# Redesigning a minibinder against a Microcystis DUF7689 protein

The target was a DUF7689 domain-containing protein from Microcystis.

Target sequence: MCIVIINGDSHITSRRTPYYNSFAWAVNDQERWWFPDRFETEYWPAGIPRENTLSAFIDAYRTEHFEVCPIGDPNLEFSPNGFFVEKIAIYTINGSPSHACRQLNTGRWTSKIGVREDVRHEFVEHFIVEIEGIPDILNLGNRSIIMRRIHH

Starting binder sequence: MSEKEKPISEEYKEYAAEIVDLLYKNGGLSSEDREKYKEMLKNKPISLQEFKDELSEKHPALAYIIAFQSFLRFVDKVLKN

This is the structural model for those sequences.
């Protein structure tokens, strides 16, 4: 299976795994899915509304010490002390969170596409993929915000 | 016999309808398909297994939408027991 990010270059970087989704991958949680589902099948931080809304996702990531970047700058950043500043991007379709990515310390980005693959790719404002065996282009959303935290 | 053949409970029908709405909102289903699947849940004695299989077979791109992946995980949990 071949995954192509139409707005940029991509490489599959991991084997199939069902243990986490892109929302969990964004905070490097490889042990569980993050999703605000009604029957609490998936992890969602305590005290955060279980809603598929941008504000609920922002609040969920704040429990991981991320804060919104007001300018939304996707460029590689290091703190004055030389620590990599971790950035994540949240994508939405019609205002509903649909996908997330995290930035690597090389400046490239990584995300989980489907239950099977992690990919490394360039940052993209419009996350559109072509998947071998799927005749239509899959739209995973538009970038709505970037959040960042100081990695310690 | 088979839990996989039992019609969806009313509680789970409400949830499946919420998932259909979210799949529509996330661009995975057309407006026509959204209404089709909500009507199917309302009026047909369809099982969770049959419903997830119908969506997976008719809409293969849903496998890459997190809301659908979460629904599949929910179905697996329910039917495993």
């Amino acid at each position: 299976m071949c995954i192509v990010i139409i707005n940029g270059d991509s490489h599959i970087t991991s084997r199939r795994t069902p243990y986490y989704n892109s929302f969990a991958w964004a905070v490097n949680d490889q042990e569980r899915w993050w999703f605000p589902d009604r029957f609490e099948t998936e992890y969602w931080p305590a005290g955060i509304p279980r809603e598929n809304t941008l504000s609920a996702f922002i609040d969920a990531y704040r429990t991981e010490h991320f804060e919104v970047c007001p300018i939304g700058d996707p460029n590689l950043e290091f703190s004055p002390n030389g620590f990599f500043v971790e950035k994540i991007a949240i994508y939405t379709i019609n205002g509903s969170p649909s996908h997330a990515c995290r930035q690597l310390n090389t400046g490239r980005w990584t995300s989980k596409i489907g239950v099977r693959e992690d990919v490394r790719h360039e940052f993209v404002e419009h996350f559109i993929v072509e998947i071998e065996g799927i005749p239509d282009i899959l739209n995973l959303g538009n970038r709505s915000i970037i959040m960042r935290r100081i990695h310690h | 016999m088979s839990e996989k053949e039992k019609p969806i409970s009313e509680e789970y029908k409400e949830y499946a309808a919420e998932i259909v709405d979210l799949l529509y909102k996330n661009g995975g289903l057309s407006s026509e398909d959204r209404e089709k699947y909500k009507e199917m849940l309302k009026n047909k004695p369809i099982s969770l297994q049959e419903f997830k299989d119908e969506l997976s077979e008719k809409h293969p791109a849903l496998a890459y939408i997190i809301a659908f992946q979460s629904f599949l995980r929910f179905v697996d949990k329910v039917l495993k027991n």

All structures here were modelled, so every effect on binding is a prediction rather than a measurement.

## Design 1: P45->S

In the P45->S mutant, predicted binding to the target was preserved. P45 sat in a binder loop with no lasting contact to the target, and serine made none either. Removing a proline can loosen a backbone, but any such effect seemed not to reach the interface. The starting sequence remained the working design.

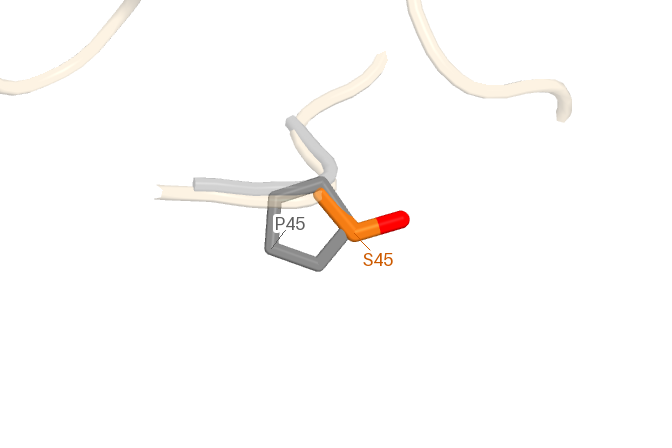
P45->S, with the old side chain in gray and the new one in orange; target residues, blue in these close-ups, are too distant to appear. These views use one predicted model apiece and draw its polar contacts as dashes; the text goes by what most predictions agree on, which may be fewer bonds.

## Design 2: K25->Q

Binding after K25->Q was predicted to be unchanged. K25, on the binder's first helix, made a backbone hydrogen bond to target N94 and rested against target S96. Glutamine kept the bond and lost the packing, which suggested that neither that packing nor the positive charge contributed much. Lysine was retained.

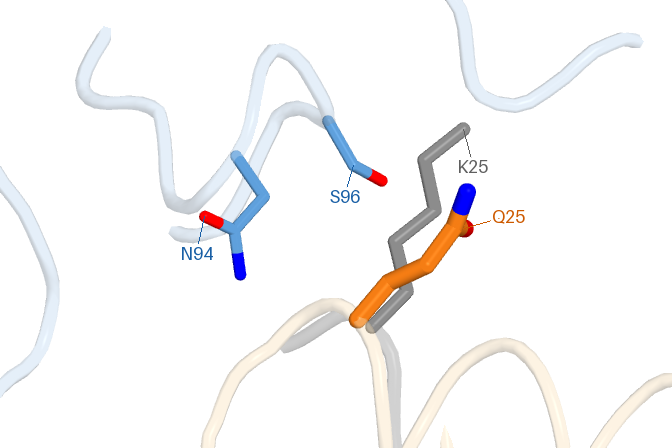
K25->Q beside target N94 and S96.

## Design 3: L22->Q, A61->S and R73->Y

The variant combining L22->Q, A61->S and R73->Y suffered a large loss of predicted affinity. L22 on helix 1 had packed against target N52, and A61 on helix 4 had grazed target I134 and L138. R73 on helix 5 had lain against target W33 and E42, forming a salt bridge with E42 and a hydrogen bond to the backbone of target P18.

The variant could not be placed reliably on the target, so its new contacts were unknown. Two nonpolar side chains had become polar, and a flexible cation had become a rigid ring. Any of these might have disturbed the fit, and all were discarded.

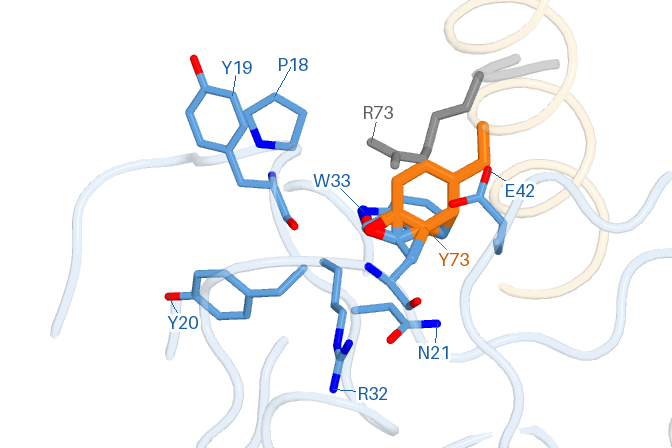
R73->Y among target P18, N21, W33, E42 and their neighbours.

## Design 4: E11->D

Introduced into the working design, E11->D did not alter predicted binding. E11 on helix 1 had packed against target F39, whereas the shorter aspartate only brushed that ring and target R38. Binder E14 meanwhile settled against R38, perhaps making up for a modest loss. The replacement was not kept.

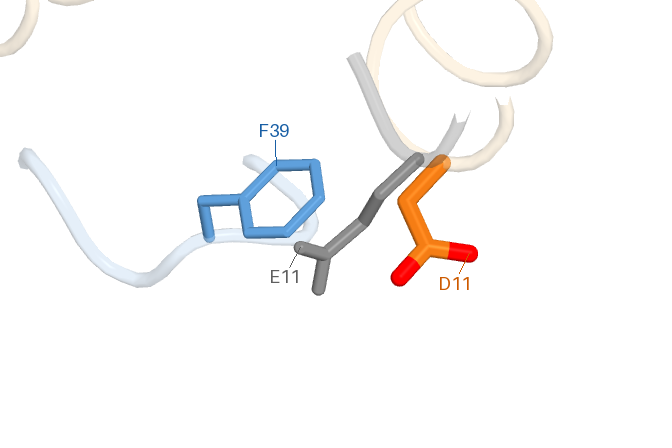
E11->D next to target F39.

## Design 5: K25->L

The K25->L mutant also preserved binding in the model. Like glutamine, leucine kept the backbone hydrogen bond to target N94 but not the packing on target S96. Elsewhere, binder S70 gained a hydrogen bond to target E42, and binder P60 lost its contact with target I134. Charged, polar and nonpolar residues had now performed alike at position 25, as one might expect where the backbone does the work. Lysine stayed.

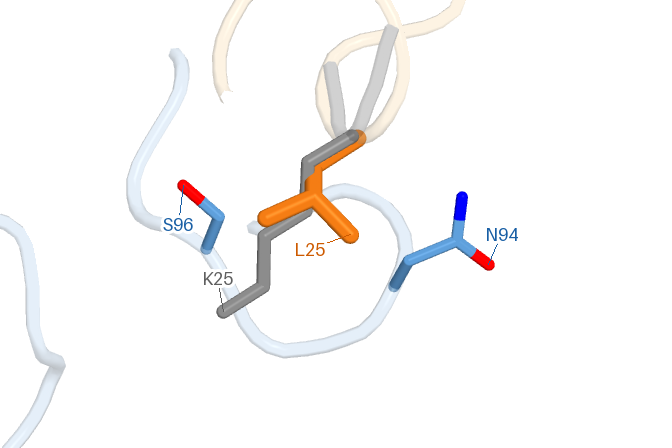
K25->L with target N94 and S96.

## Design 6: E18->Q

After E18->Q, computed binding was about the same. E18 on helix 1 had formed a salt bridge with target R38, and the neutral amide made only glancing contact there. Surface ion pairs compete with water and often yield little net benefit, which may have been the case here. The working design kept E18.

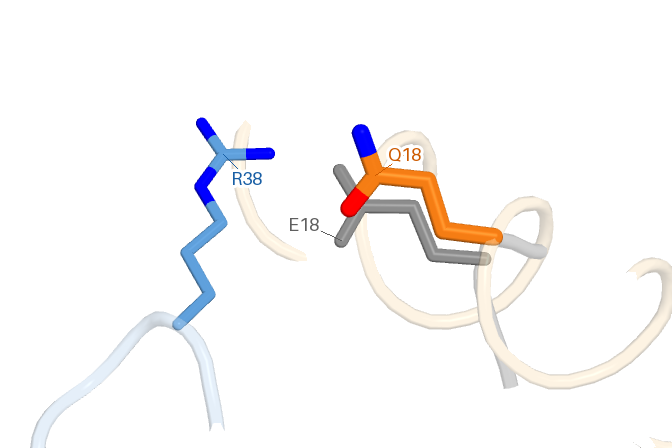
E18->Q near target R38.

## Design 7: F74->Y

The F74->Y variant kept its predicted affinity. F74 on helix 5 packed against target F39, and tyrosine did so too while also reaching target T41. Binder Y12, however, lost its own contact with F39. The site apparently had room for a hydroxyl but offered no net reward, and phenylalanine was retained.

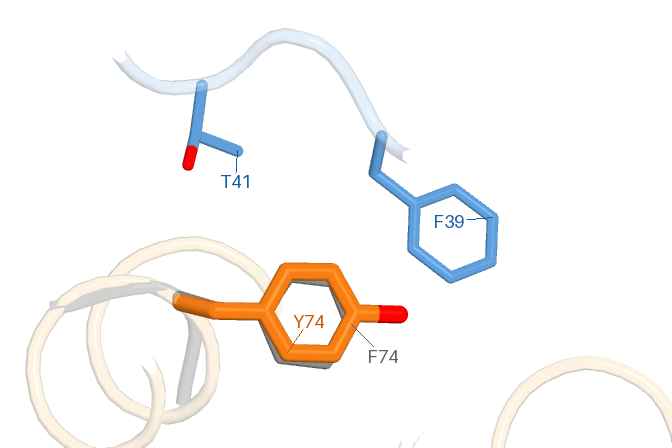
F74->Y alongside target F39 and T41.

## Design 8: Q49->E, A63->L and I66->E

Made together in the working design, Q49->E, A63->L and I66->E boosted predicted binding. Position 49 on helix 3 had no persistent target contact before or after, and position 63 on helix 4 only skimmed target G114 as either residue.

The visible difference was at position 66 on helix 5. Isoleucine had packed against target F23 and F35. Glutamate kept those contacts, packed against target N21, and added hydrogen bonds to N21 and target S22, including the S22 backbone. S22 lies at the start of a target helix, where free backbone amides typically welcome a carboxylate. That made E66 the likeliest source of the gain, although it was never tested alone. All three replacements entered the working design.

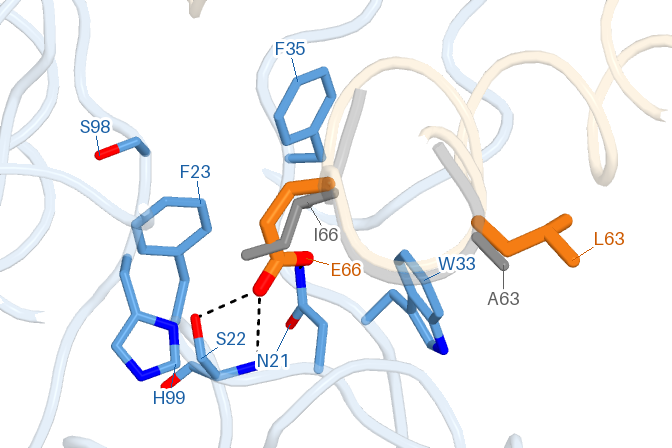
I66->E and A63->L, with target residues including N21, S22, F23 and F35.

## Design 9: P45->S

Mutating P45->S in the new working design left predicted binding intact. Neither residue engaged the target from this loop, so the recent replacements had evidently given the position no new role. Proline stayed.

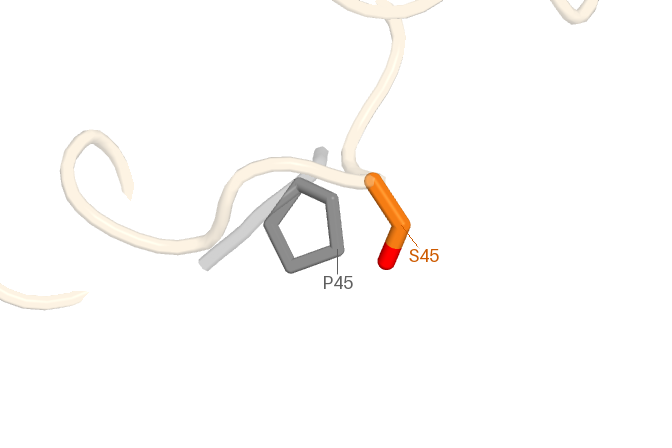
P45->S, with no target residue close enough to draw.

## Design 10: R73->N

Binding after R73->N was computed to be essentially unchanged. Arginine's salt bridge to target E42, its packing on E42 and target W33, and its hydrogen bond to the backbone of target P18 all gave way to a hydrogen bond from asparagine to E42. A small polar partner for E42 apparently sufficed. This made the loss of arginine alone an unlikely explanation for design 3, leaving the tyrosine ring or the accompanying replacements as suspects. R73 was retained.

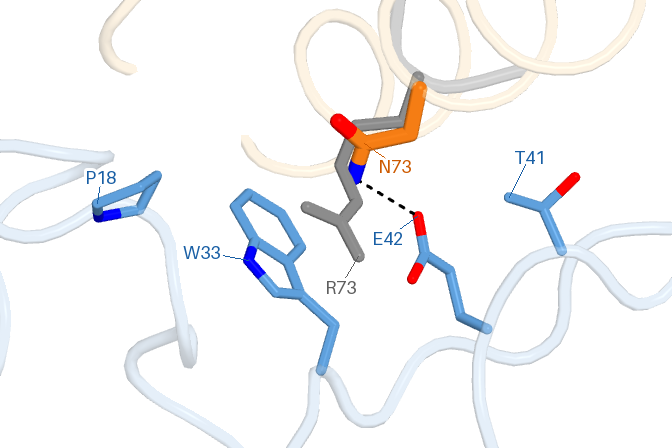
R73->N with target P18, W33, T41 and E42.

## Design 11: Y12->D, L22->D and S70->A

The variant carrying Y12->D, L22->D and S70->A lost predicted affinity. On helix 1, Y12 had packed against target F39, which aspartate scarcely reached, and L22 had packed against target N52, which aspartate no longer held. Binder K25 also slipped off target S96. On helix 5, alanine at position 70 met target F35 just as serine had.

The lost contacts pointed to the aspartates, which are short, costly to remove from water and unfavourable in the middle of a helix. The blame could not be assigned to one replacement, however, and none was kept.

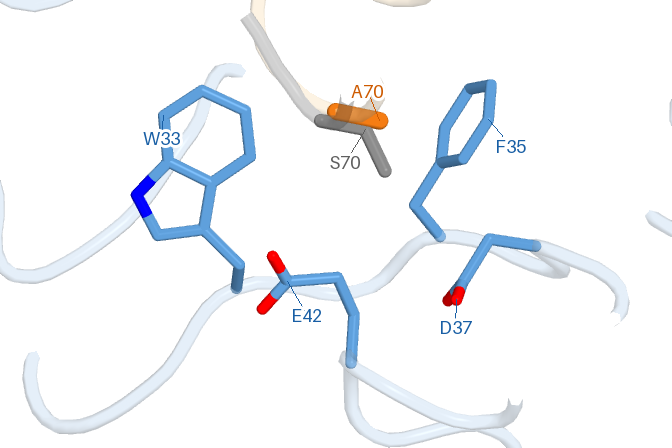
S70->A near target W33, F35, D37 and E42.

## Design 12: A61->T, A67->Q and K77->Y

Added to the working design, A61->T, A67->Q and K77->Y impaired modelled binding. Threonine at position 61 on helix 4 still only grazed target I134 and L138, and now target D136 too. Glutamine at position 67 on helix 5 kept alanine's packing on target F35 and added a hydrogen bond to the backbone of target P97. K77, on the same helix, had brushed target E40 and T41, while tyrosine packed against T41.

Against these additions, binder E66 lost its contact with F35. The bulkier residues may have crowded the interface, but the contacts did not clearly explain the decline. The set was dropped.

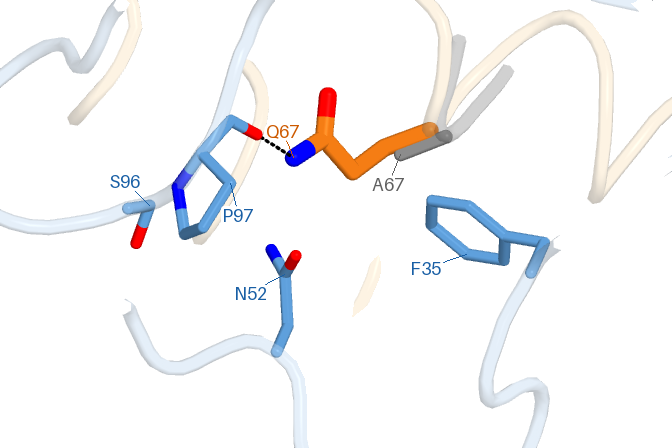
A67->Q among target F35, N52, S96 and P97.

## Design 13: E5->S

In the E5->S mutant, predicted binding was maintained. Position 5 lay in the loop at the binder's N-terminus and had no regular target partner as either residue, so its charge probably mattered little. The working design was unchanged.

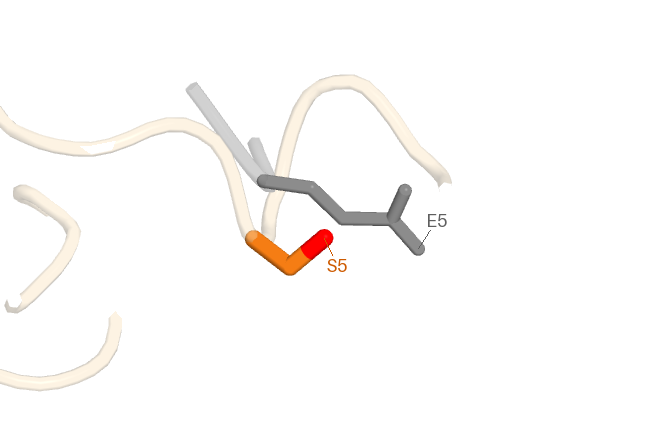
E5->S, with no target residue near enough to show.

## Design 14: Y15->W

Binding after Y15->W was predicted to be reduced. Tyrosine on helix 1 had packed against target R38 and F39, and tryptophan met the same residues, while binder F74 gained a contact with target T41. The contacts therefore did not account for the loss. The larger indole may simply have fitted less comfortably, and Y15 was retained.

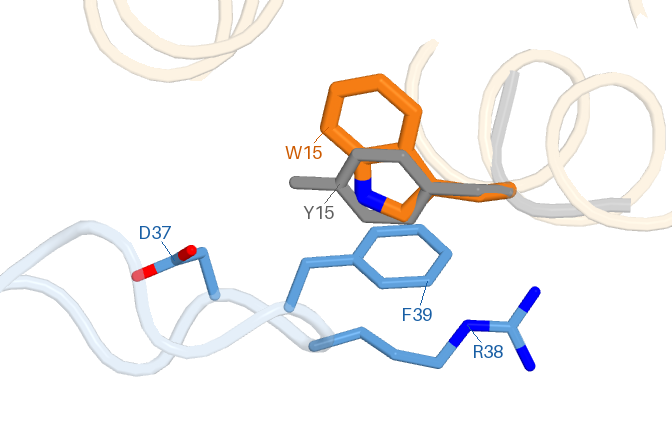
Y15->W beside target D37, R38 and F39.

## Design 15: N26->L

The N26->L variant gained predicted affinity. Asparagine on helix 1 had hydrogen-bonded to target S96, whereas leucine packed against both S96 and target S98 on the same strand. Binder K25 now supplied a hydrogen bond to S96, and binder E66 exchanged its packing on target F35 for packing on target S22.

Leucine probably covered this surface better while its neighbour satisfied the serine's need for a polar partner. It also favours helices more than asparagine does. The replacement joined the working design.

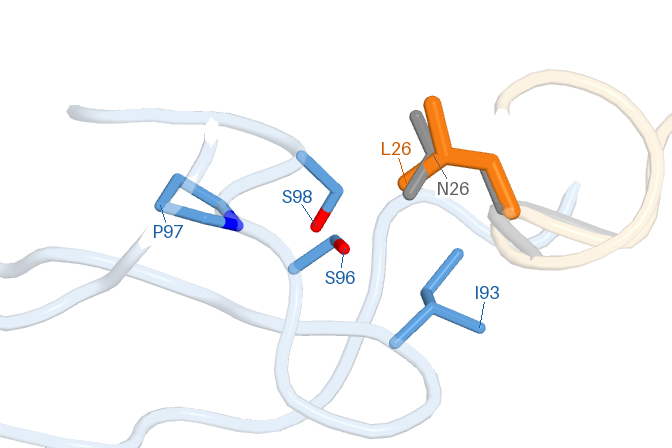
N26->L with target I93, S96, P97 and S98.

## Design 16: L26->F

Placed in the working design, L26->F weakened predicted binding. Phenylalanine kept leucine's contacts with target S96 and S98 and reached target I93 as well, but binder L22 lost its packing on target N52. The rigid ring may have been too large to sit there without shifting helix 1. Taken with asparagine, this suggested a site suited to a medium-sized nonpolar side chain. Leucine stayed.

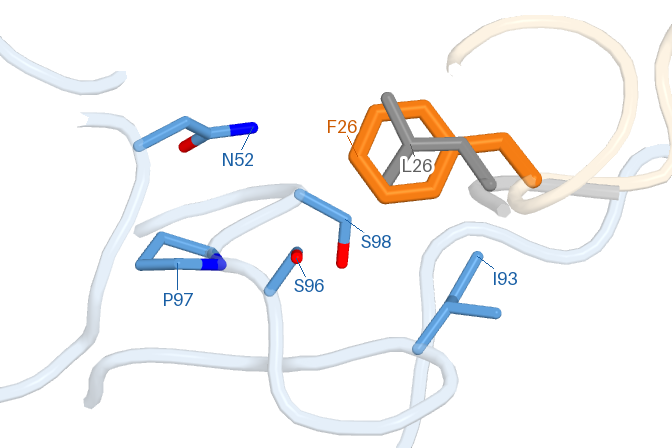
L26->F among target N52, I93, S96, P97 and S98.

## Design 17: P45->S

The P45->S mutant once again preserved computed binding. The loop position remained out of steady contact, and although binder P60 picked up packing on target I134, that brought no evident benefit. The replacement was not adopted.

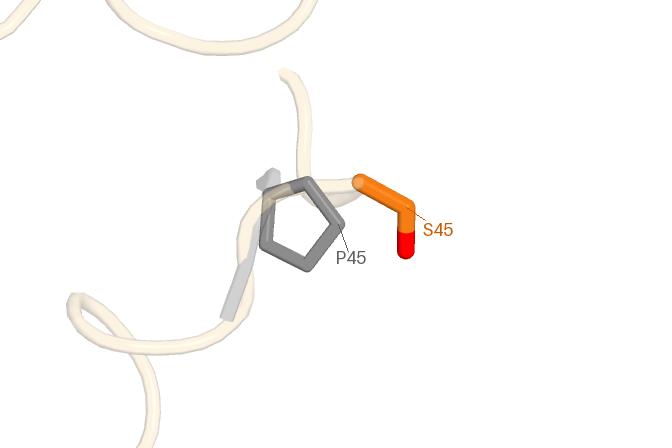
P45->S, with no target residue within drawing range.

## Design 18: R34->K

After R34->K, binding was expected to stay about the same. This replacement on helix 2 conserved the positive charge, and neither side chain made sustained contact with the target. Arginine was retained.

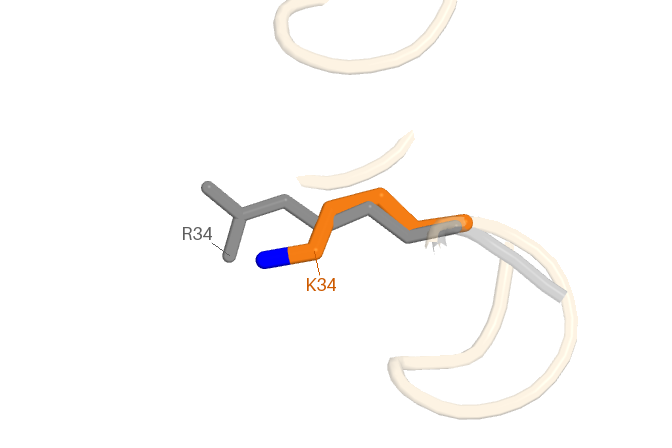
R34->K, with no target residue close enough to appear.

## Design 19: I65->F

The I65->F variant held on to its predicted affinity. Although adjacent to binder E66, this loop position did not engage the target as either isoleucine or phenylalanine, so the ring apparently had nothing there to exploit. Isoleucine stayed.

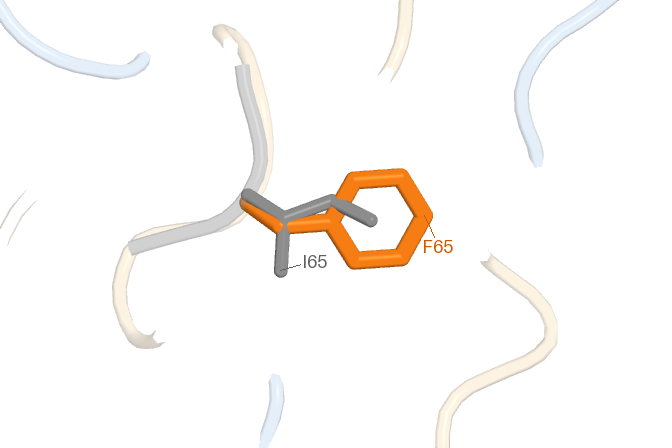
I65->F, with no target residue near enough to draw.

## The final design

The best binder was design 15, which carried N26->L, Q49->E, A63->L and I66->E. Its interface was modelled with confidence, and its predicted binding was far better than that of the starting sequence.

Final binder sequence: MSEKEKPISEEYKEYAAEIVDLLYKLGGLSSEDREKYKEMLKNKPISLEEFKDELSEKHPALLYIEAFQSFLRFVDKVLKN

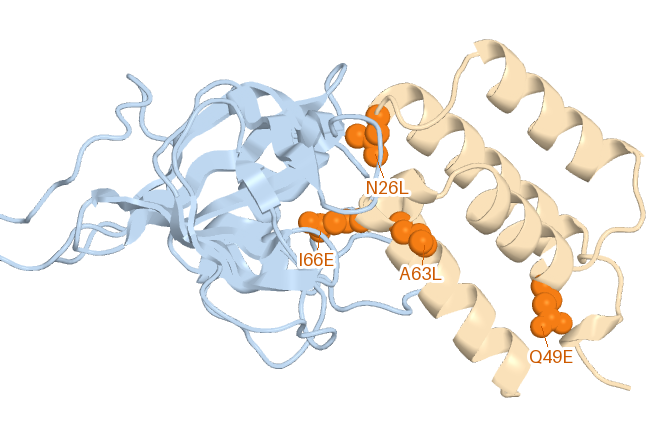
The final complex, with the target in pale blue, the binder in pale orange and side chains that differ from the start as orange spheres.

## What the predictions favoured

The target was held mainly by binder helices 1 and 5. The predictions favoured a medium-sized aliphatic residue at binder position 26, against target S96 and S98, where leucine did better than asparagine or phenylalanine. They also favoured the set containing binder E66, whose carboxylate bonded to target N21 and S22 while its side chain packed on target F23.

Binder Y12, Y15 and F74 gathered around target F39. Tyrosine was preferred to tryptophan at position 15, while position 74 accepted phenylalanine or tyrosine. Small binder residues, A67 and S70, lay against target F35, and binder L22 covered target N52, though none of these was varied alone. Binder Y64 bonded to target R116 and packed on target I131, I134 and L138, and binder Q69 met target W33 and V115. Neither was replaced, so their importance remained untested.

Charge seemed dispensable at binder positions 18, 25 and 73 taken individually, provided perhaps that position 73 still offered target E42 a polar partner. Replacements away from the interface, at positions 5, 34, 45 and 65, made no appreciable difference. The predictions argued against larger rings at positions 15 and 26, and against the combinations that made L22 polar or enlarged A61 and A67. On this target they favoured side chains sized to their sites, since added contacts often came with no gain in predicted binding.